Design review of a minibinder against ribosomal protein uL23

The binder covers a mixed surface on the large ribosomal subunit protein uL23 of Symbiobacterium thermophilum. The site runs from a charged N-terminal loop, across strand and helix residues that are largely nonpolar but include lysines, to a C-terminal tail rich in hydrophobic side chains. However plausible they look, all structures and binding effects here are computed predictions, not measurements.

Target sequence: MEARDIILKPLITEKSVAKMSEGKYAFKVRLDANKTQIKQAIEEIFGVTVVRVNTMRVRGKLRRQGKYIGRRSDWKKAIVQLKEGDSIKVFEGL

Starting binder sequence: MEGLSRRERRRARRIVKRRIRYILRKIRQAPLEAQFYFNIVKAYGLRGDRRMLREVAKEMREDLEPEIAALLEEAARLFLELHELQ

Co-folded model of the target and the binder:
């Protein structure tokens, strides 16, 4: 099985941490990723079952780099809902 | 890795795993964000995905304290080594 390389980083904010008790986890993903690809990637990386994926496009912010101003690339936020009883565990051994 | 016997590969993997366990102990004391990153670099490293490890490293350097990012980048290299030893 060929897995798409999709998950870039966790999104850890006060809001996202609060939703973890509901089994919901937020990630920055590649813009071209669809829900099925995101589901499969999260299940492979974390060893969990994902029952729902919601995505949204996030507009890149304006950034100053010295005397130049540019906008960062857009990216996709994914919120995954895990199966009841599953959680992303910090460590499971090697 | 070329020329290693099956026994030598097994020993090399044990040595690499021991170093990864040391890093894991340090990361368990780090903020939650670093701990999630550990799982991500483990997955990409074990499947030999050097491209994604480079992308994730950029994110880690922006998000994490330098010492923690360095530990995770070392873990990424060690997971790649495990991939190569299989």
């Amino acid at each position: 099985m060929e897995a798409r390389d999709i998950i870039l980083k966790p999104l850890i904010t006060e809001k996202s941490v609060a939703k973890m008790s509901e089994g919901k986890y937020a990630f920055k993903v590649r813009l071209d990723a669809n829900k099925t690809q995101i589901k499969q990637a999260i299940e492979e990386i974390f060893g969990v079952t994902v029952v729902r994926v919601n995505t949204m496009r996030v507009r890149g912010k304006l950034r100053r780099q010295g005397k130049y101003i540019g906008r960062r690339s857009d990216w996709k936020k994914a919120i995954v809902q895990l199966k009841e009883g599953d959680s992303i565990k910090v460590f499971e051994g090697l | 890795m070329e020329g290693l016997s099956r026994r030598e590969r097994r020993r090399a993997r044990r040595i690499v795993k021991r170093r990864i366990r040391y890093i894991l102990r340090k990361i368990r004391q780090a903020p939650l964000e670093a701990q999630f990153y550990f799982n991500i670099v483990k997955a990409y490293g074990l499947r030999g995905d050097r491209r994604m490890l480079r992308e994730v490293a950029k994110e880690m350097r922006e998000d994490l304290e330098p010492e923690i990012a360095a530990l995770l980048e070392e873990a990424a290299r060690l997971f790649l080594e495990l991939h190569e030893l299989q």

In the starting model, binder helix 2 lies across the middle of the site. Helix 1 and part of helix 4 meet the target's tail, while helix 3 faces its N-terminal loop and strand lysines. Each mutant makes one edit to the binder and is compared with the incumbent, the best design up to that point.

For the E59→D mutant, the prediction is much worse binding than the starting design. Binder E59, on helix 3, rests against target K9 and forms salt bridges with target K9 and K28. Aspartate keeps the charge but is one methylene shorter, and with it the binder cannot be placed reliably on the target. The likely inference is that the carboxylate needs glutamate's reach to meet these lysines.

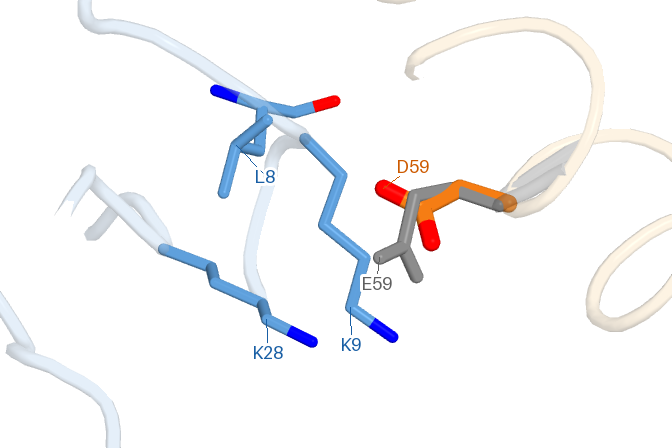
E59→D overlaid on the incumbent's pose near target L8, K9 and K28, with the old side chain gray, the new one orange and target residues blue. Here and below, any dashes link polar atoms that lie close in one sampled model; the text counts only contacts that most of the models share.

There is reason to expect that Y44→K weakens binding. On binder helix 2, the tyrosine lies against target D5 and hydrogen bonds to the backbone of target I7. Lysine keeps a bond to I7 and adds one to the backbone of target R4, but gives up the packing on D5. Elsewhere, binder K42 loses its bond to the backbone of target G93. An added polar contact seems a poor exchange for the ring's broad surface.

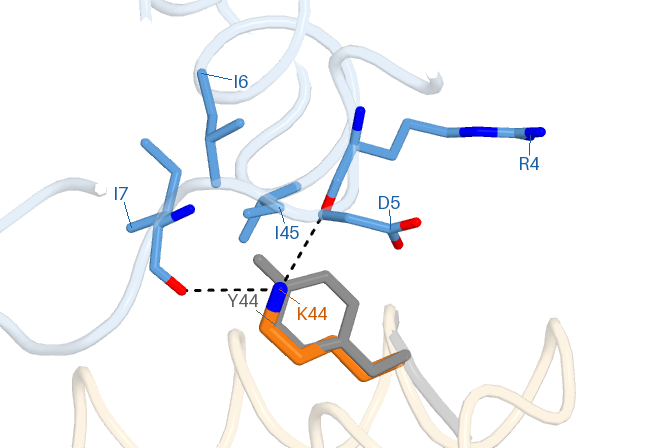
Y44→K with target R4, D5, I6, I7 and I45.

The Y44→G mutant's predicted binding falls far short of the incumbent's. Glycine removes both the ring that meets target D5 and the hydroxyl available to the target backbone, and no dependable bound arrangement emerges. Lysine at least retains a long, hydrogen-bonding side chain, which may explain its smaller penalty. Glycine's flexibility could also loosen helix 2.

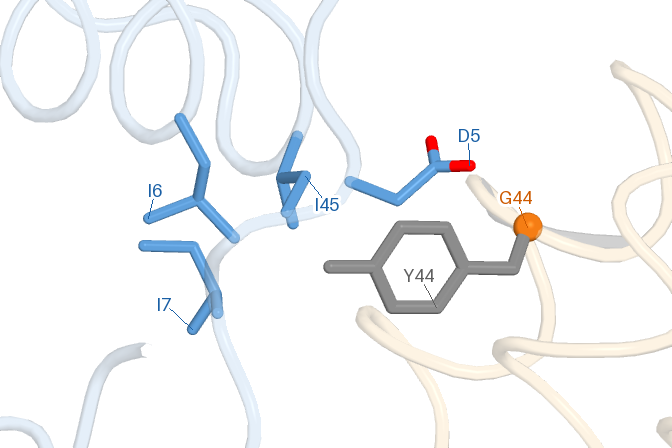
Y44→G overlaid on the incumbent's pose, with target D5, I6, I7 and I45.

With I40→E, the computed verdict is much weaker binding. Binder I40 sits midway along helix 2, touching target K9 and F46, and the glutamate version yields no trustworthy model of the complex. A carboxylate might seem a good partner for K9, but it probably has to shed water to sit beside the F46 ring, a cost that isoleucine avoids.

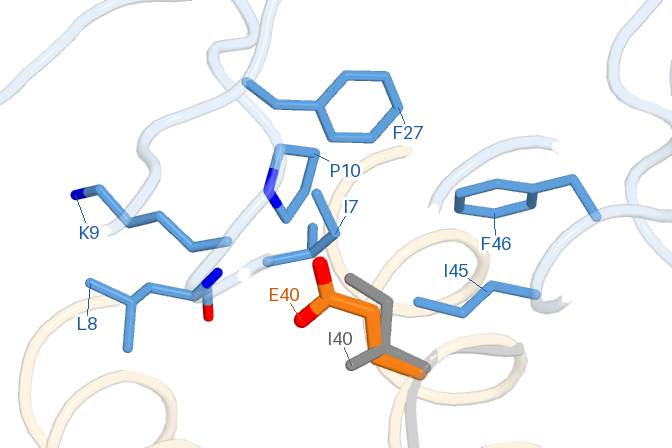
I40→E overlaid on the incumbent's pose, with target residues including K9, P10, F27, I45 and F46.

K42→A can be expected to make binding much stronger, and this mutant becomes the incumbent. The lysine on binder helix 2 hydrogen bonds to the backbone of target G93, whereas alanine sits against target F91. Binder N39 also gains contact with F91, binder R28 meets target V90, and binder R47 bonds to the backbone of target R4. A small, helix-friendly side chain plausibly lets the hydrophobic tail settle against the binder, which appears to be worth more than a hydrogen bond from a flexible lysine.

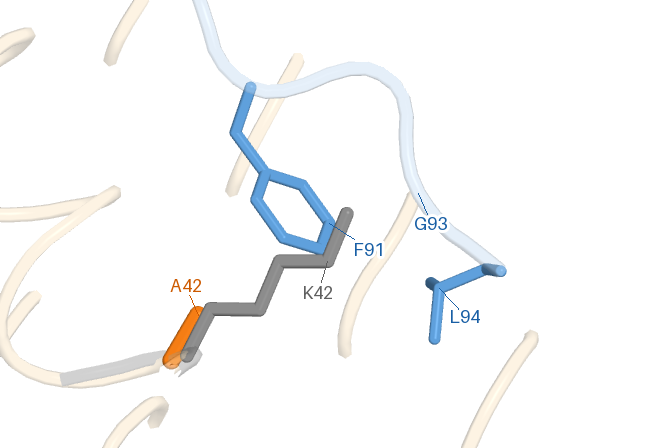
K42→A with target F91, G93 and L94.

In modelled binding, the F36→Y mutant underperforms the incumbent. Binder F36, on helix 2, occupies a pocket lined by target P10, I12, M20, Y25 and I88. Tyrosine touches the same residues, so the contacts alone do not explain the loss. One reading is that its hydroxyl enters a mostly nonpolar space without finding a hydrogen-bond partner.

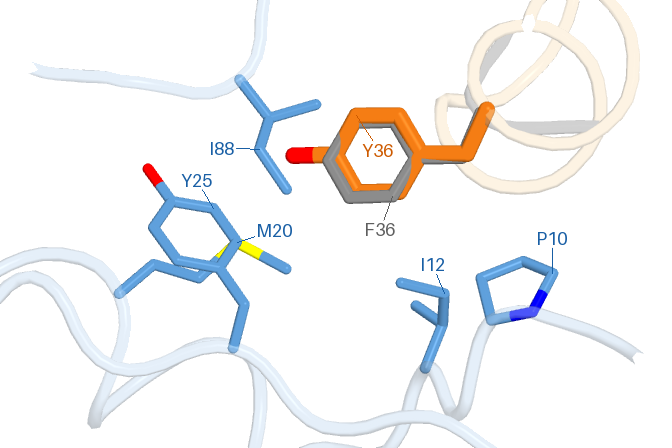
F36→Y with target P10, I12, M20, Y25 and I88.

Here is how the K17→M mutant fares: it is predicted to bind far worse. Both side chains, on binder helix 1, touch target L94. Nearby, target V90 loses its contact with binder R28 and picks up one with binder N39. Such small shifts do not account for so large a drop, though the result cautions against assuming that a hydrophobic neighbor calls for a hydrophobic replacement.

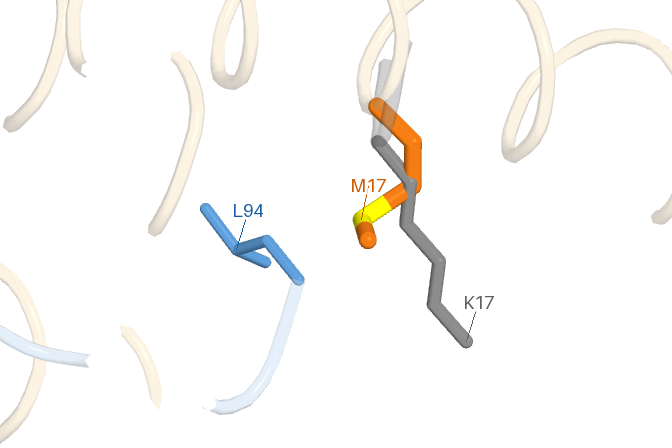
K17→M with target L94.

There are grounds to expect stronger binding from Y37→F, which is carried forward alongside K42→A. Either ring, on binder helix 2, lies against target K9 and P10, and in the mutant binder E59 also reaches target L8. The tyrosine hydroxyl has no modelled hydrogen bond to the target, so removing it may make the ring easier to bury against proline and the hydrocarbon stem of lysine.

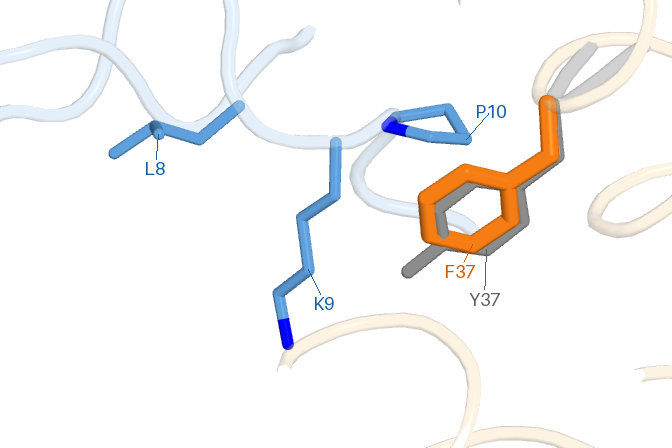
Y37→F with target L8, K9 and P10.

The A43→K mutant's predicted binding outperforms the incumbent's, and it takes over with both earlier edits retained. Alanine on binder helix 2 touches only target I45, while lysine extends along target E44 as well, bringing a positive charge toward that acid. Binder F36 gains contact with target F46, binder Y44 with target I45, and binder R47 bonds to the backbone of target A3. In exchange, binder I40 leaves target K9 and F46, and binder R28 loses a bond to the backbone of target F91. Length and charge may both help, though the benefit could lie partly in this wider resettling.

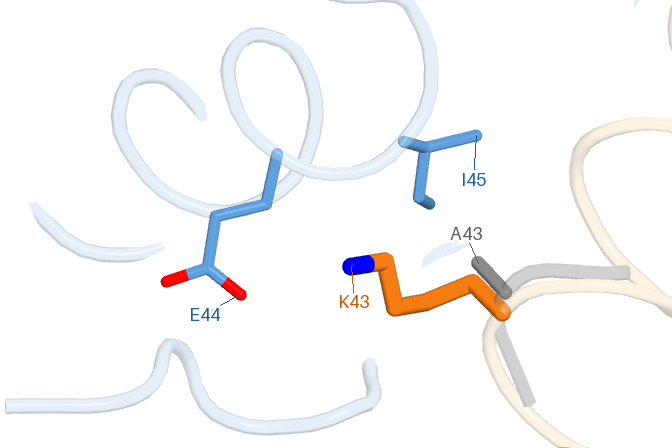
A43→K with target E44 and I45.

For F38→T, the forecast is a large loss of binding. Binder F38, on helix 2, meets target F91, and threonine still touches it. Contacts shift along the helix: binder N39 gains a bond to the backbone of target K89, for example, while binder F36 and Y44 lose target F46 and I45, respectively. A small polar side chain probably cannot replace ring-against-ring packing, and threonine's branching near the backbone also suits a helix poorly.

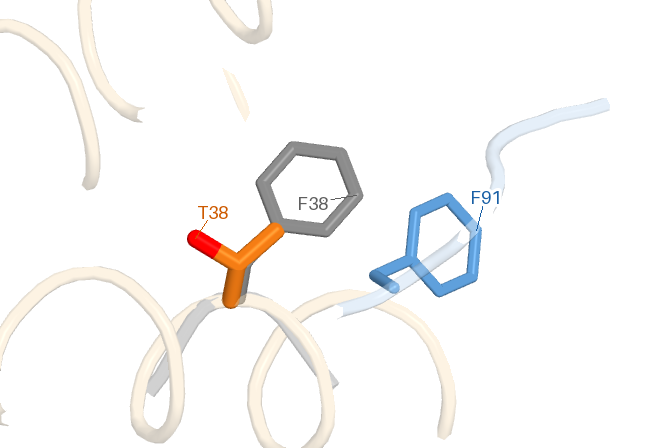
F38→T with target F91.

There is reason to expect that E33→K makes binding much weaker. Near the start of binder helix 2, both residues lie against target I12, and no salt bridge to the target is broken there. Despite some gains elsewhere, binder R28, F36 and K43 lose their respective contacts with target V90, F46 and E44. The local contacts offer no clear cause, but reversing the charge may upset the electrostatics of a binder already rich in basic residues.

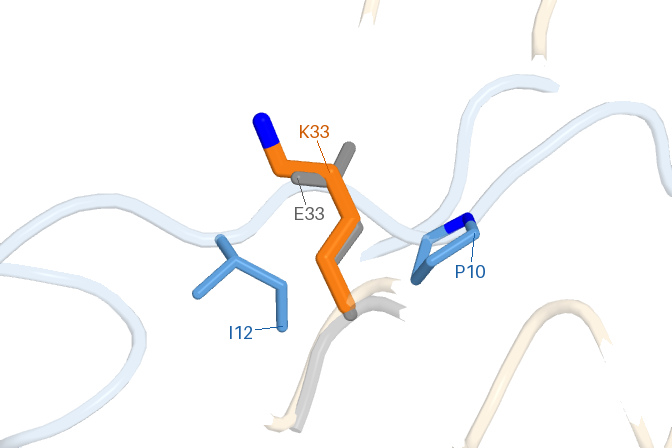
E33→K with target P10 and I12.

The R28→Y mutant's computed binding parallels the incumbent's, so arginine stays. Either side chain reaches from binder helix 1 to target V90, with no other contacts changing. The valine appears to be served equally by an arginine stem or an aromatic ring, suggesting that charge matters little here.

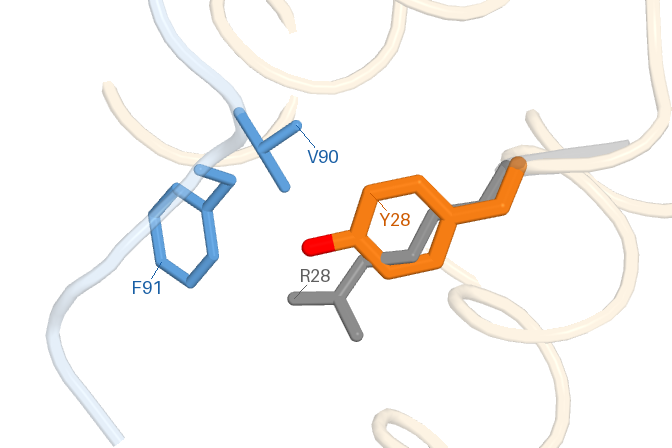
R28→Y with target V90 and F91.

With K43→V, the prediction is worse binding. Valine keeps the contact from binder helix 2 to target I45 but no longer reaches target E44, and binder R47 stops packing against target D5. Like the earlier alanine, it is short and uncharged, which supports the idea that nonpolar contact with I45 meets only part of this position's needs.

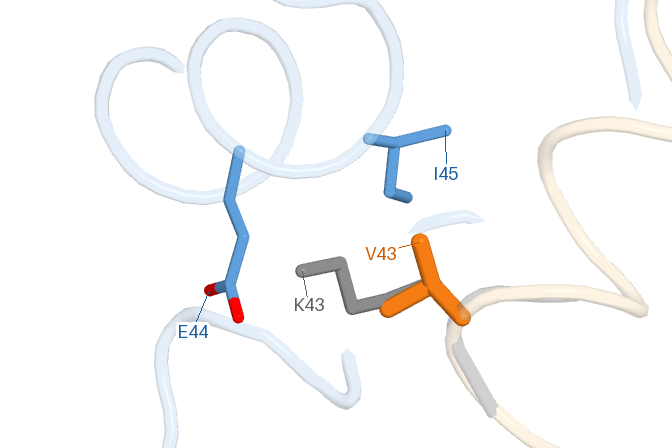
K43→V with target E44 and I45.

K43→Q is expected to weaken binding sharply. Glutamine also holds target I45 while losing target E44. Binder I40 regains target K9 and F46, but binder F36 and Y44 give up the packing they gained with lysine, and binder R47 loses a salt bridge to target E2. Alanine, valine and glutamine all trail lysine, consistent with a preference for a long, positive side chain. Why glutamine fares worse than valine is less clear.

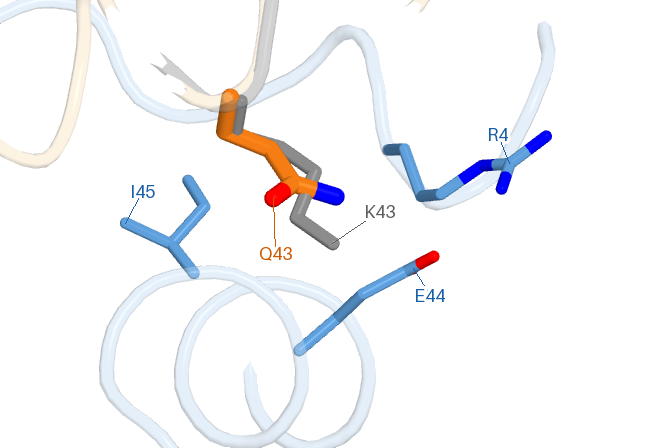
K43→Q with target R4, E44 and I45.

The L24→D mutant's modelled binding lags far behind the incumbent's. Leucine on binder helix 1 sits against target F91, which aspartate only grazes. Binder R28, N39 and K43 gain hydrogen bonds to the target backbone, while binder Y44 loses target I45 and binder R47 loses its links to target E2 and A3. The probable cost is exchanging hydrophobic cover for a short, charged group beside an aromatic ring, and the new bonds do not appear to repay it.

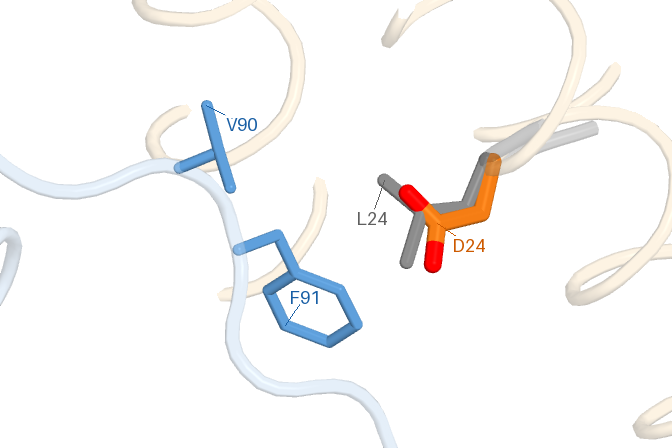
L24→D with target V90 and F91.

As for E62→K, predicted binding is about the same, and the edit is not kept. On binder helix 3, glutamate forms a salt bridge with target R72, whereas lysine puts a positive charge near target K28 and R72. Binder R28 gains a bond to the backbone of target F91, and binder D63 stops packing against target K9. The contacts would suggest a penalty, so perhaps water screens these charges or the flexible side chains avoid one another.

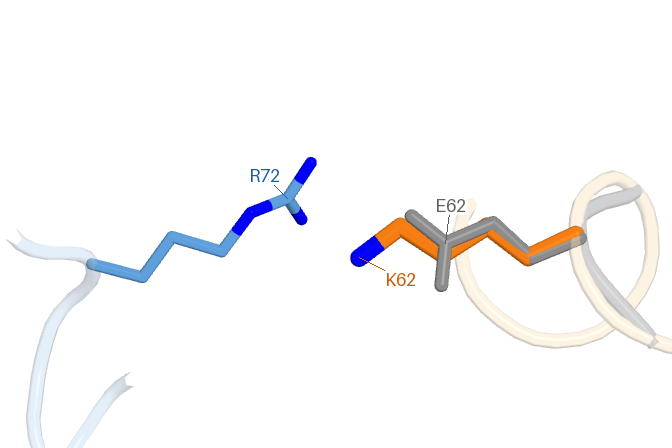
E62→K with target R72.

L32→V is expected to leave binding neither stronger nor weaker, and the incumbent stands. Leucine, early in binder helix 2, rests on target M20, while valine loses that contact and merely brushes target I12. The leucine contact seems dispensable, possibly because binder F36 also covers M20.

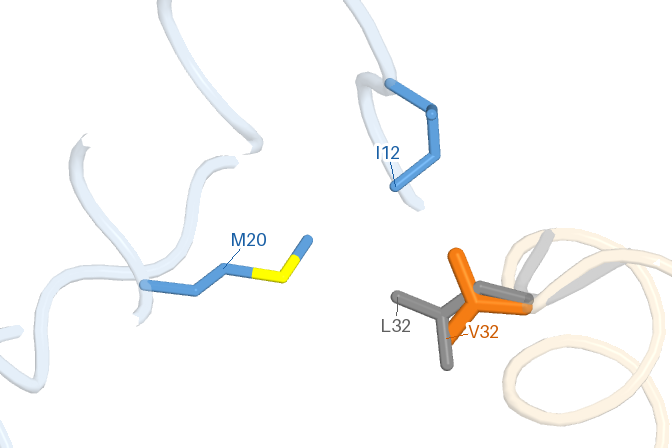
L32→V with target I12 and M20.

The best design overall is K42→A + Y37→F + A43→K. Its interface is modelled with confidence, and it is predicted to bind far better than the starting design.

Final binder sequence: MEGLSRRERRRARRIVKRRIRYILRKIRQAPLEAQFFFNIVAKYGLRGDRRMLREVAKEMREDLEPEIAALLEEAARLFLELHELQ

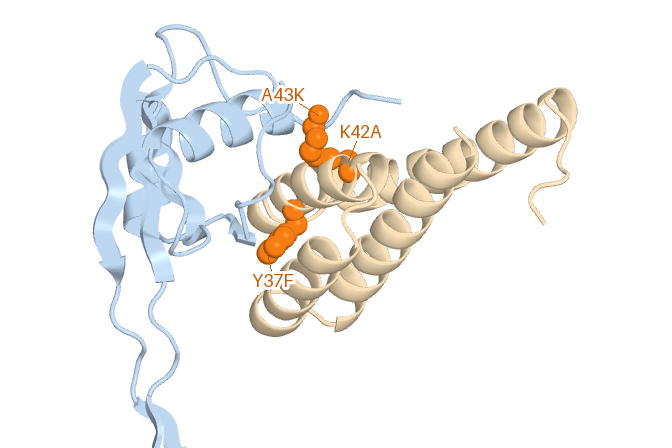
The whole final complex, with the target pale blue, the binder pale orange and the side chains changed by K42→A + Y37→F + A43→K shown as orange spheres.

The predictions favor a binder whose helix 2 presents a largely nonpolar face to the middle of this site. Phenylalanine is preferred to tyrosine both at binder position 36, in the pocket around target P10, I12 and M20, and at position 37, against target K9 and P10. Around target F91, the favored binder residues are leucine at 24, phenylalanine at 38 and a small alanine at 42.

Toward the charged end of the site, the models favor complementary side chains with enough reach: binder K43 beside target E44 and I45, binder Y44 along target D5 and I7, and binder E59 meeting target K9 and K28. Binder R47 pairs with target E2, D5 and E44, although no edit tests it. Binder K17 and E33 are worth keeping, for reasons the contacts leave open, while positions 28, 32 and 62 each tolerate the one substitution tried. The predictions argue against acids at the hydrophobic positions 24 and 40, against trading the rings at 38 and 44 for small or polar residues, and against shortening the charged side chains at 43 and 59.